# Antibody Fv mutants against an ArsR family regulator

The target is an ArsR family transcriptional regulator from Nitrososphaerota. The modelled binding site is largely helical, with adjoining loops and strand residues.

Target: MDWPILTIVVVRDRLKQAILVAVADKEMMKIIECATVHPKSVISIIKETGISHSTAYRKIKWMLEEGLLFTEKIEITPDGKKFSLFKSTLKSIEIKYHEGKMTVQVEYNVNVLERTAERLFSLGPD

Starting Fv: VH: QVQLVQSGAEVKKPGASVKVSCKASGYTFTSRTINWVRQAPGQGLEWMGWILPSFGESDYAQKVQGRVTMTADTSTSTAYMDLRSLRSDDTAVYYCARDGRGPFESGMDVWGQGTTVTVSS VL: DIVMTQTPLSLSVTPGQPASISCKSSQSLVDDDVTGYFYWYLQKPGQPPQLLIYEISNRFSGVPDRFSGSGSGTDFTLKISRVEAEDVGIYYCMQETSDSSTFGQGTKVEIK

The predicted pose of the binder on its target:
């Protein structure tokens, strides 16, 4: 029996703050839950979560910029239209508050080095 | 200065098509959703659909589904709305509007000047 | 589609007097799991619409504090504490859900 490699990581600084914002927002948590196991398009996320289209777009875009989501795949329809499929970067999130200190531990859904490269090439902020 | 500038007025016959353009300036075009809203003479506002310039997805109001295509050209910062099989009740002013200033700030905050499309025999 | 019903459809207001516009949705816009989004727009004569209120009660940048929005569930209200000449136009409520966006019929506000 091979033991799995431990992938739970204590998160610091910017990503920690983004996770705390996302877990406090019920719509962002719905997006994470929806896209944890299988990658999803924006339209699929909207339909599965019930979140309005404009809100889903704004929140997905922010979550991509902060590294909470990543683009796993781009599909092309037979008529040449392409769609991005997004997946949660995080498989699990644990938040612990103890003696005035808050720590965030996560299990990643994706290779962190690969994800970092995708962020560098995909988006500019507005 | 943020602006959406639309193409000029069009007069069409029933059964024809119209393609309205919406050129964005003063912001990063791919950072916001573009919505299309129309207004028939003396009537209220009717939402037609949206396009996501960054992700290449769009969706349309059921009333126009199958007759409309919304596209975006990121190299020219221009959104397009192509409405086909025109009918007299498609006579309206057509607006483009951007939405989404950030994850917690919503609403169509900048609108184009409108494009009058008249469908008459 | 969710139907948005505005009342009244027309108001004629003496300058300096309050105005109130009601908008009712055919189904609830807010629940425990998902927020339906609700807006007010003003279309002044000869102009495109402009955003007044987003997410029920938040004034958009530059909107005077005499405008206030409120409501929950299916019932929403726009109030203007003292109507001024620049407030003339047609006011539209709007909902935004996963399926569609729909506007109310509009309320025309005029000065007497």
């Amino acid at each position: 029996m091979d033991w799995p490699i431990l992938t739970i990581v204590v998160v610091r600084d910017r990503l920690k703050q983004a996770i705390l914002v996302a877990v406090a927002d019920k719509e962002m948590m719905k997006i994470i839950e929806c896209a944890t196991v299988h990658p999803k398009s924006v339209i699929s996320i909207i339909k599965e979560t019930g979140i309005s289209h404009s809100t889903a777009y704004r929140k997905i875009k922010w979550m991509l910029e902060e590294g909470l989501l990543f683009t796993e795949k781009i599909e092309i329809t037979p008529d040449g239209k392409k769609f991005s499929l997004f997946k949660s970067t995080l498989k699990s999130i644990e938040i612990k508050y103890h003696e005035g200190k808050m720590t965030v531990q996560v299990e990643y859904n994706v290779n962190v080095l690969e994800r970092t490269a995708e962020r560098l090439f995909s988006l500019g902020p507005d | 200065q943020v602006q959406l500038v639309q193409s000029g007025a069009e007069v069409k016959k029933p059964g024809a098509s119209v393609k309205v353009s919406c050129k964005a300036s003063g912001y990063t075009f791919t950072s916001r959703t573009i919505n299309w809203v129309r207004q028939a003479p003396g009537q209220g506002l009717e939402w037609m659909g949206w396009i996501l310039p960054s992700f290449g997805e769009s969706d349309y109001a059921q009333k126009v589904q199958g007759r409309v295509t919304m596209t975006a050209d990121t190299s020219t910062s221009t959104a397009y709305m192509d409405l086909r099989s025109l009918r007299s009740d498609d006579t309206a002013v057509y607006y483009c509007a951007r939405d989404g200033r950030g994850p917690f700030e919503s609403g169509m905050d900048v609108w184009g000047q409108g494009t009058t499309v008249t469908v008459s025999s | 589609d969710i139907v948005m019903t505005q009342t009244p459809l027309s108001l004629s207001v003496t300058p300096g007097q309050p105005a109130s516009i009601s908008c009712k949705s055919s189904q609830s816009l807010v629940d425990d799991d998902v927020t339906g989004y609700f807006y007010w727009y003003l279309q002044k004569p000869g102009q495109p619409p402009q955003l007044l209120i987003y997410e029920i009660s938040n004034r958009f940048s530059g909107v005077p504090d005499r405008f206030s929005g409120s409501g929950s569930g299916t019932d929403f209200t726009l109030k203007i504490s003292r109507v001024e000449a620049e407030d003339v136009g047609i006011y539209y409520c709007m909902q935004e859900t996963s399926d569609s966006s729909t506007f109310g019929q509009g309320t025309k506000v005029e000065i007497k």

Structures and binding outcomes alike come from a computational model that evaluates predicted interfaces, and none is measured. Binder residues are marked HC (heavy chain) or LC (light chain), and unmarked residues belong to the target. Numbering is sequential along each chain.

## 1. HC G100P

HC G100, in CDR-H3, lightly brushes R58. Proline here is computed to be unfavorable. The mutant has no reliable pose, but the rigid ring may restrict a backbone shape that the loop needs.

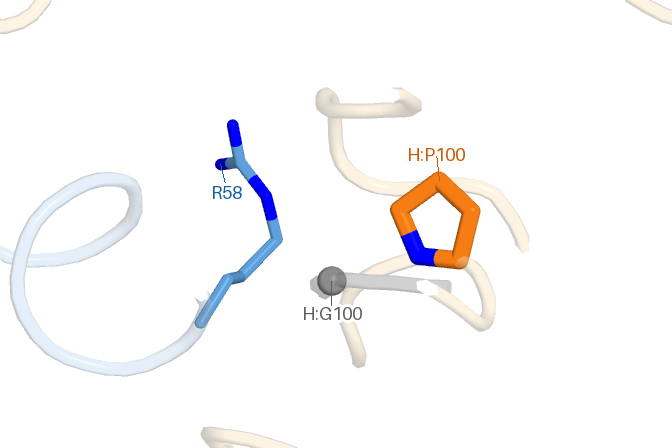
HC G100P near R58, overlaid on the earlier pose, with the old residue gray, the new one orange and target residues blue. The close-ups each come from a single predicted structure, whose polar contacts are dashed; the discussion ignores those that don't recur across predictions.

## 2. HC R32K, HC T33V and LC E96N

HC R32 and HC T33, in CDR-H1, graze Y57. LC E96, in CDR-L3, lies against S52 and H53 and hydrogen bonds to S52 and the S54 backbone. Together the changes are computed to be unfavorable. No dependable pose emerges; shortening LC E96 may break its hydrogen bonds, although its share cannot be separated.

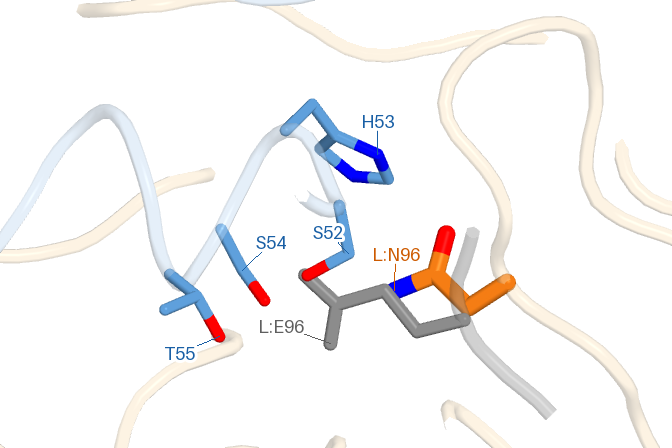
LC E96N beside S52, H53, S54 and T55.

## 3. HC G56Q

HC G56, in CDR-H2, makes marginal contact with K81. The computed effect of glutamine is unfavorable. The mutant cannot be placed with confidence, so contacts do not explain the result.

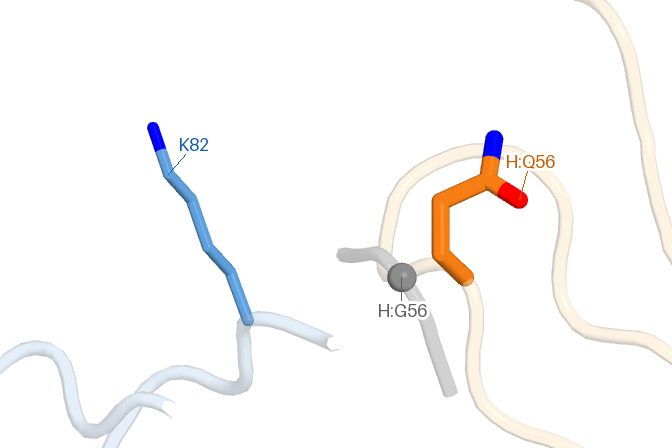
HC G56Q shown with K82.

## 4. HC E57D

In CDR-H2, HC E57 rests on I43 and hydrogen bonds to its backbone. Aspartate is computed to be neutral and is not kept. It still touches I43 but loses the hydrogen bond, while LC Y37 gains contact with S52. That bond appears to contribute little, or its loss is offset.

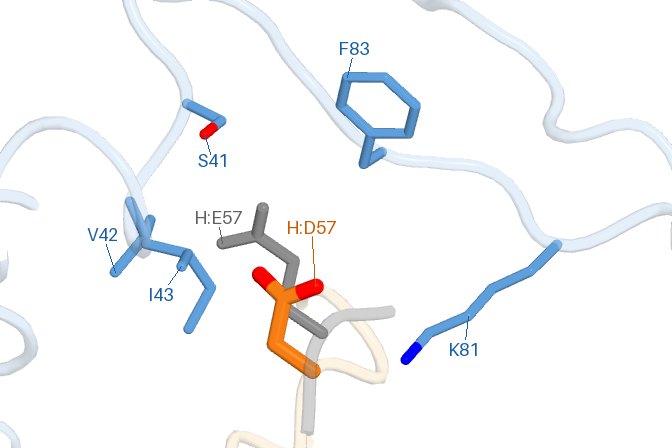
HC E57D near V42, I43, K81 and F83.

## 5. HC G100A

This change adds a methyl group to HC G100, the glycine at the edge of R58. It is computed to be unfavorable and yields no trustworthy pose. Since alanine and proline both fare worse, the loop probably needs glycine's flexibility or small size.

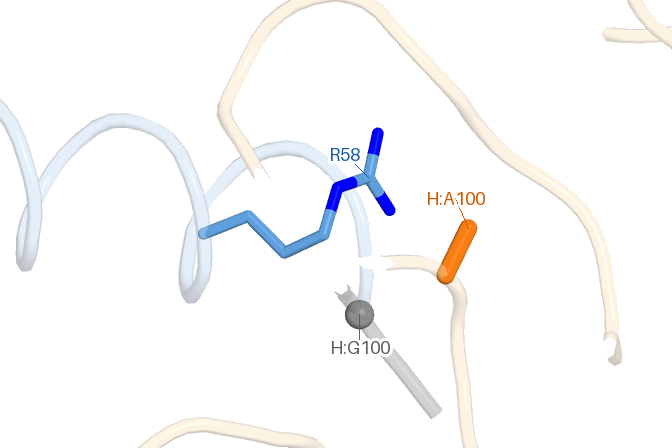
HC G100A beside R58.

## 6. HC F55R

The ring of HC F55, in CDR-H2, nestles among V42, Y57 and F86. The model rates arginine as unfavorable. Its placement is uncertain, but a charged group likely suits this hydrophobic patch poorly.

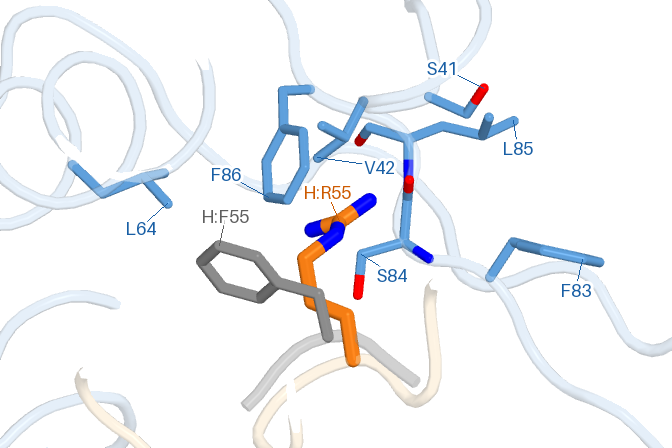
HC F55R overlaid on the earlier pose, near V42, L64, F83 and F86.

## 7. HC S54E

HC S54, in CDR-H2, only just reaches Y57. Glutamate is computed to be favorable and enters the working design. It forms a salt bridge with K61, the probable source of the gain. Elsewhere, LC T35 meets I51 and the LC T97 backbone bonds to H53, while hydrogen bonds from the HC E105 backbone to R58 and from LC E96 to S52 disappear.

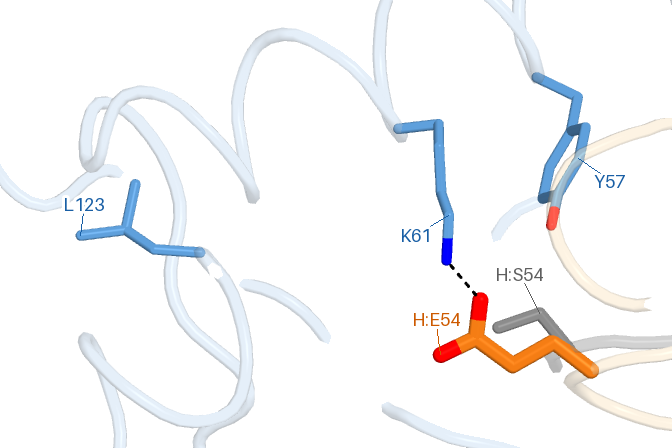
HC S54E with Y57, K61 and L123.

## 8. HC S58T, HC D99L and LC Y37T

HC S58 skims I43 and K81, and HC D99, in CDR-H3, now forms a salt bridge with R58. LC Y37, in CDR-L1, hydrogen bonds to E27 and leans on E27 and T55. This combination is computed to be strongly unfavorable. There is no reliable pose; removing two polar interactions at once may be costly, but no single change can be blamed.

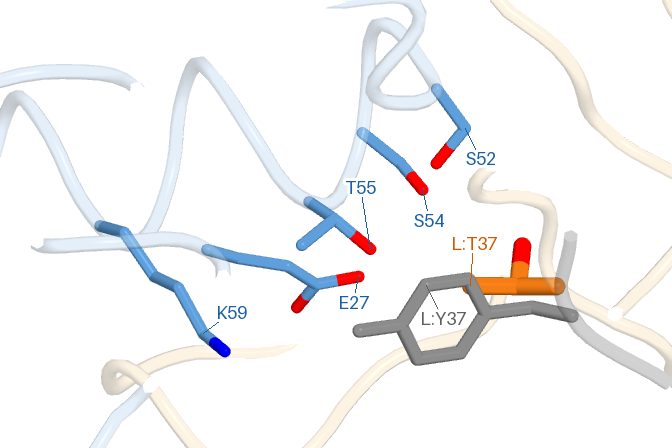
LC Y37T near E27, S52, T55 and K59.

## 9. HC G56D, HC D99N and HC F104Y

HC G56 grazes K81, HC D99 pairs with R58, and HC F104, in CDR-H3, contacts V21, M28 and K59. The mutant is computed to be favorable, and all three changes carry forward.

HC D56 settles against K81, and HC Y104 hydrogen bonds to D25 while retaining K59. HC N99 gives up the salt bridge and only brushes S54. HC T33 and HC W50 gain contact with Y57, although HC R101 approaches the like-charged K61 and LC T97 loses its bond to H53. The added hydroxyl and the acid near a lysine may outweigh these costs, but neither is tested alone.

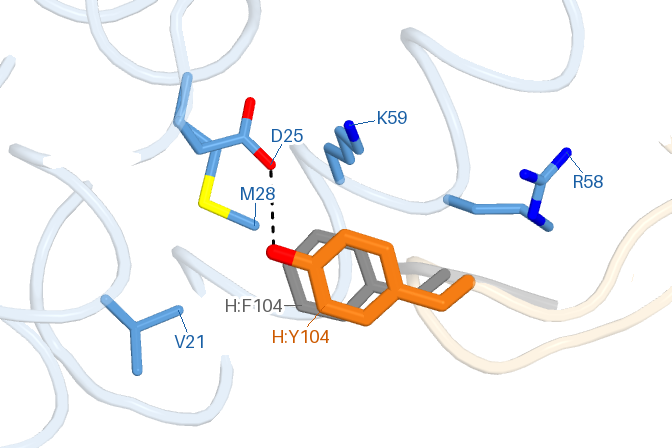
HC F104Y among V21, D25, M28, R58 and K59.

## 10. HC F55I

HC F55 still sits against V42, Y57 and F86. Swapping it for isoleucine is computed to be unfavorable. The new side chain only skims K82, F83 and S84, and LC E96 loses its packing against S54. Taken with the arginine mutant, this suggests that the patch prefers a broad aromatic ring and that hydrophobicity alone is insufficient.

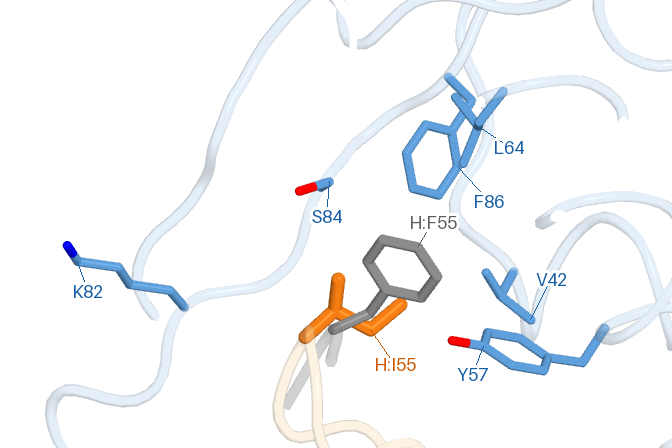
HC F55I near V42, Y57, K82, S84 and F86.

## 11. HC T33Y, HC E57I and HC N99Q

HC T33 touches Y57, HC E57 contacts I43 and F83 and bonds to the I43 backbone, and HC N99 grazes S54. The computed outcome is unfavorable.

HC Y33 hydrogen bonds to H53 and the S54 backbone, and HC Q99 bonds to S54. However, HC I57 keeps only its packing against I43, and HC W50 loses Y57. Tyrosine may crowd the tryptophan, though the changes are not isolated. Extra hydrogen bonds do not ensure better predicted binding.

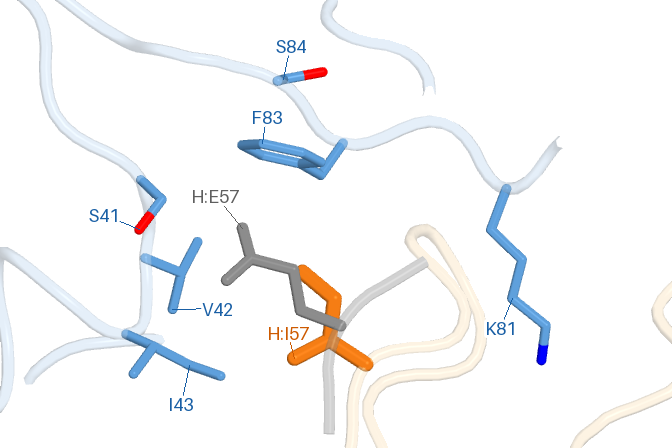
HC E57I near V42, I43, K81 and F83.

## 12. LC I56A

LC I56, in CDR-L2, has no persistent contact with the target. Alanine is computed to make little difference, so the working design stands. It makes no steady contact either. The salt bridge from LC E55 to R58 is lost, but HC R101 also leaves the like-charged K61, and these effects may cancel.

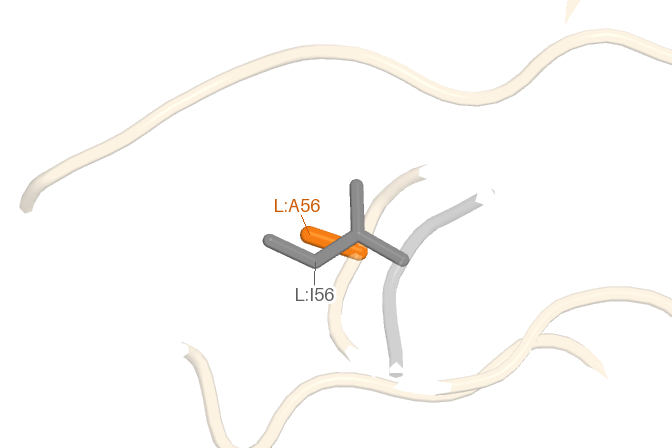
LC I56A, with no target residue close enough to draw.

## 13. HC L52D

HC L52, in CDR-H2, lies against V42 and Y57. Aspartate is computed to be favorable and is retained. It keeps the Y57 contact and adds a salt bridge to K61.

The HC T30 backbone and HC F55 also engage K61, and HC E57 replaces HC E54 in hydrogen bonding to Y57. Contacts of HC W50 with I46 and HC F55 with V42 are lost. Gathering acidic and polar partners around K61 probably repays the lost hydrophobic packing.

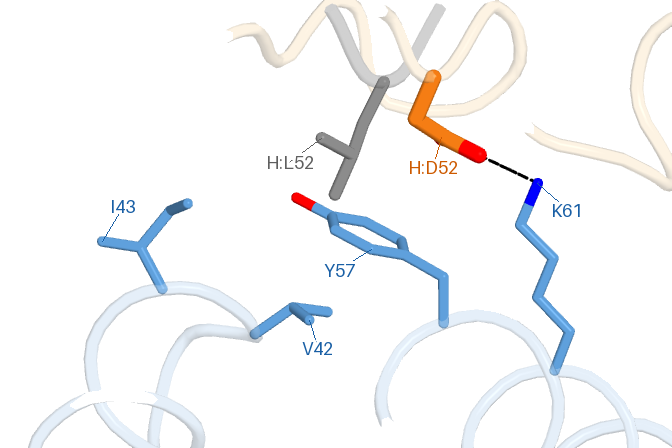
HC L52D with V42, I43, Y57 and K61.

## 14. HC S31K, HC D52F and HC G102Q

HC S31, in CDR-H1, lightly touches K61, while HC D52 pairs with that lysine and contacts Y57. In CDR-H3, the HC G102 backbone hydrogen bonds to R58. The model finds these changes strongly unfavorable and gives no dependable pose. Removing an acid and adding a positive charge near K61 is a plausible cause, though glutamine could also distort CDR-H3.

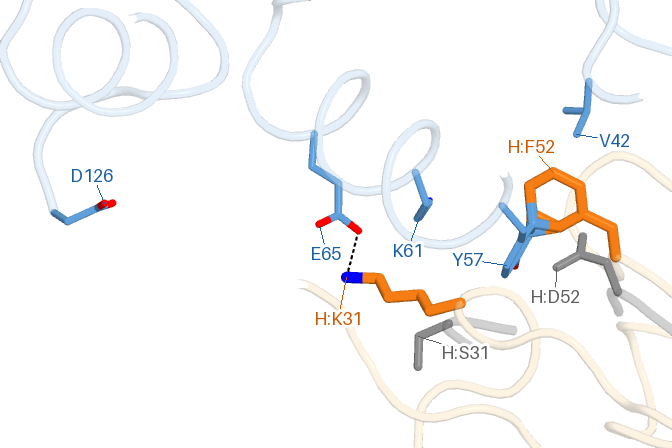
HC D52F and HC S31K near V42, Y57, K61 and E65.

## The final design

The best design is mutant 13, carrying HC L52D, HC S54E, HC G56D, HC D99N and HC F104Y. It is computed to be far more favorable than the start, with moderate confidence in the predicted interface.

Final Fv: VH: QVQLVQSGAEVKKPGASVKVSCKASGYTFTSRTINWVRQAPGQGLEWMGWIDPEFDESDYAQKVQGRVTMTADTSTSTAYMDLRSLRSDDTAVYYCARNGRGPYESGMDVWGQGTTVTVSS VL: DIVMTQTPLSLSVTPGQPASISCKSSQSLVDDDVTGYFYWYLQKPGQPPQLLIYEISNRFSGVPDRFSGSGSGTDFTLKISRVEAEDVGIYYCMQETSDSSTFGQGTKVEIK

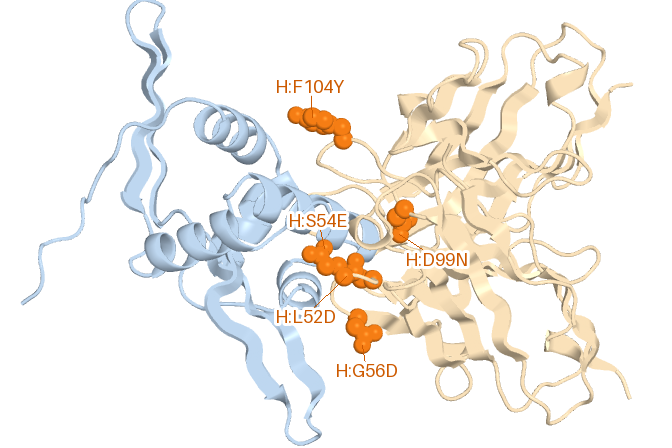
The final complex, with the target pale blue, the binder pale orange and side chains that differ from the start as orange spheres.

## What the predictions favor

The predictions favor acidic side chains at HC 52 and HC 54 facing K61, each supported by a single change. They also favor an aromatic ring at HC 55, against Y57 and F86, and glycine at HC 100. HC D56, HC N99 and HC Y104 are supported only as a set.

In the final model, HC W50 covers I43, H53 and Y57, the CDR-H3 backbone and LC E55 hold R58, and HC R101 pairs with E65. LC D32 pairs with K26, while LC Y37 and LC E96 hydrogen bond to E27 and S54, respectively. None of these binder residues is tested alone.

The predictions argue against alanine or proline at HC 100, arginine or isoleucine at HC 55, and glutamine at HC 56. More tentatively, the combined mutants warn against trading negative for positive charge near K61 or shortening LC Y37 and LC E96.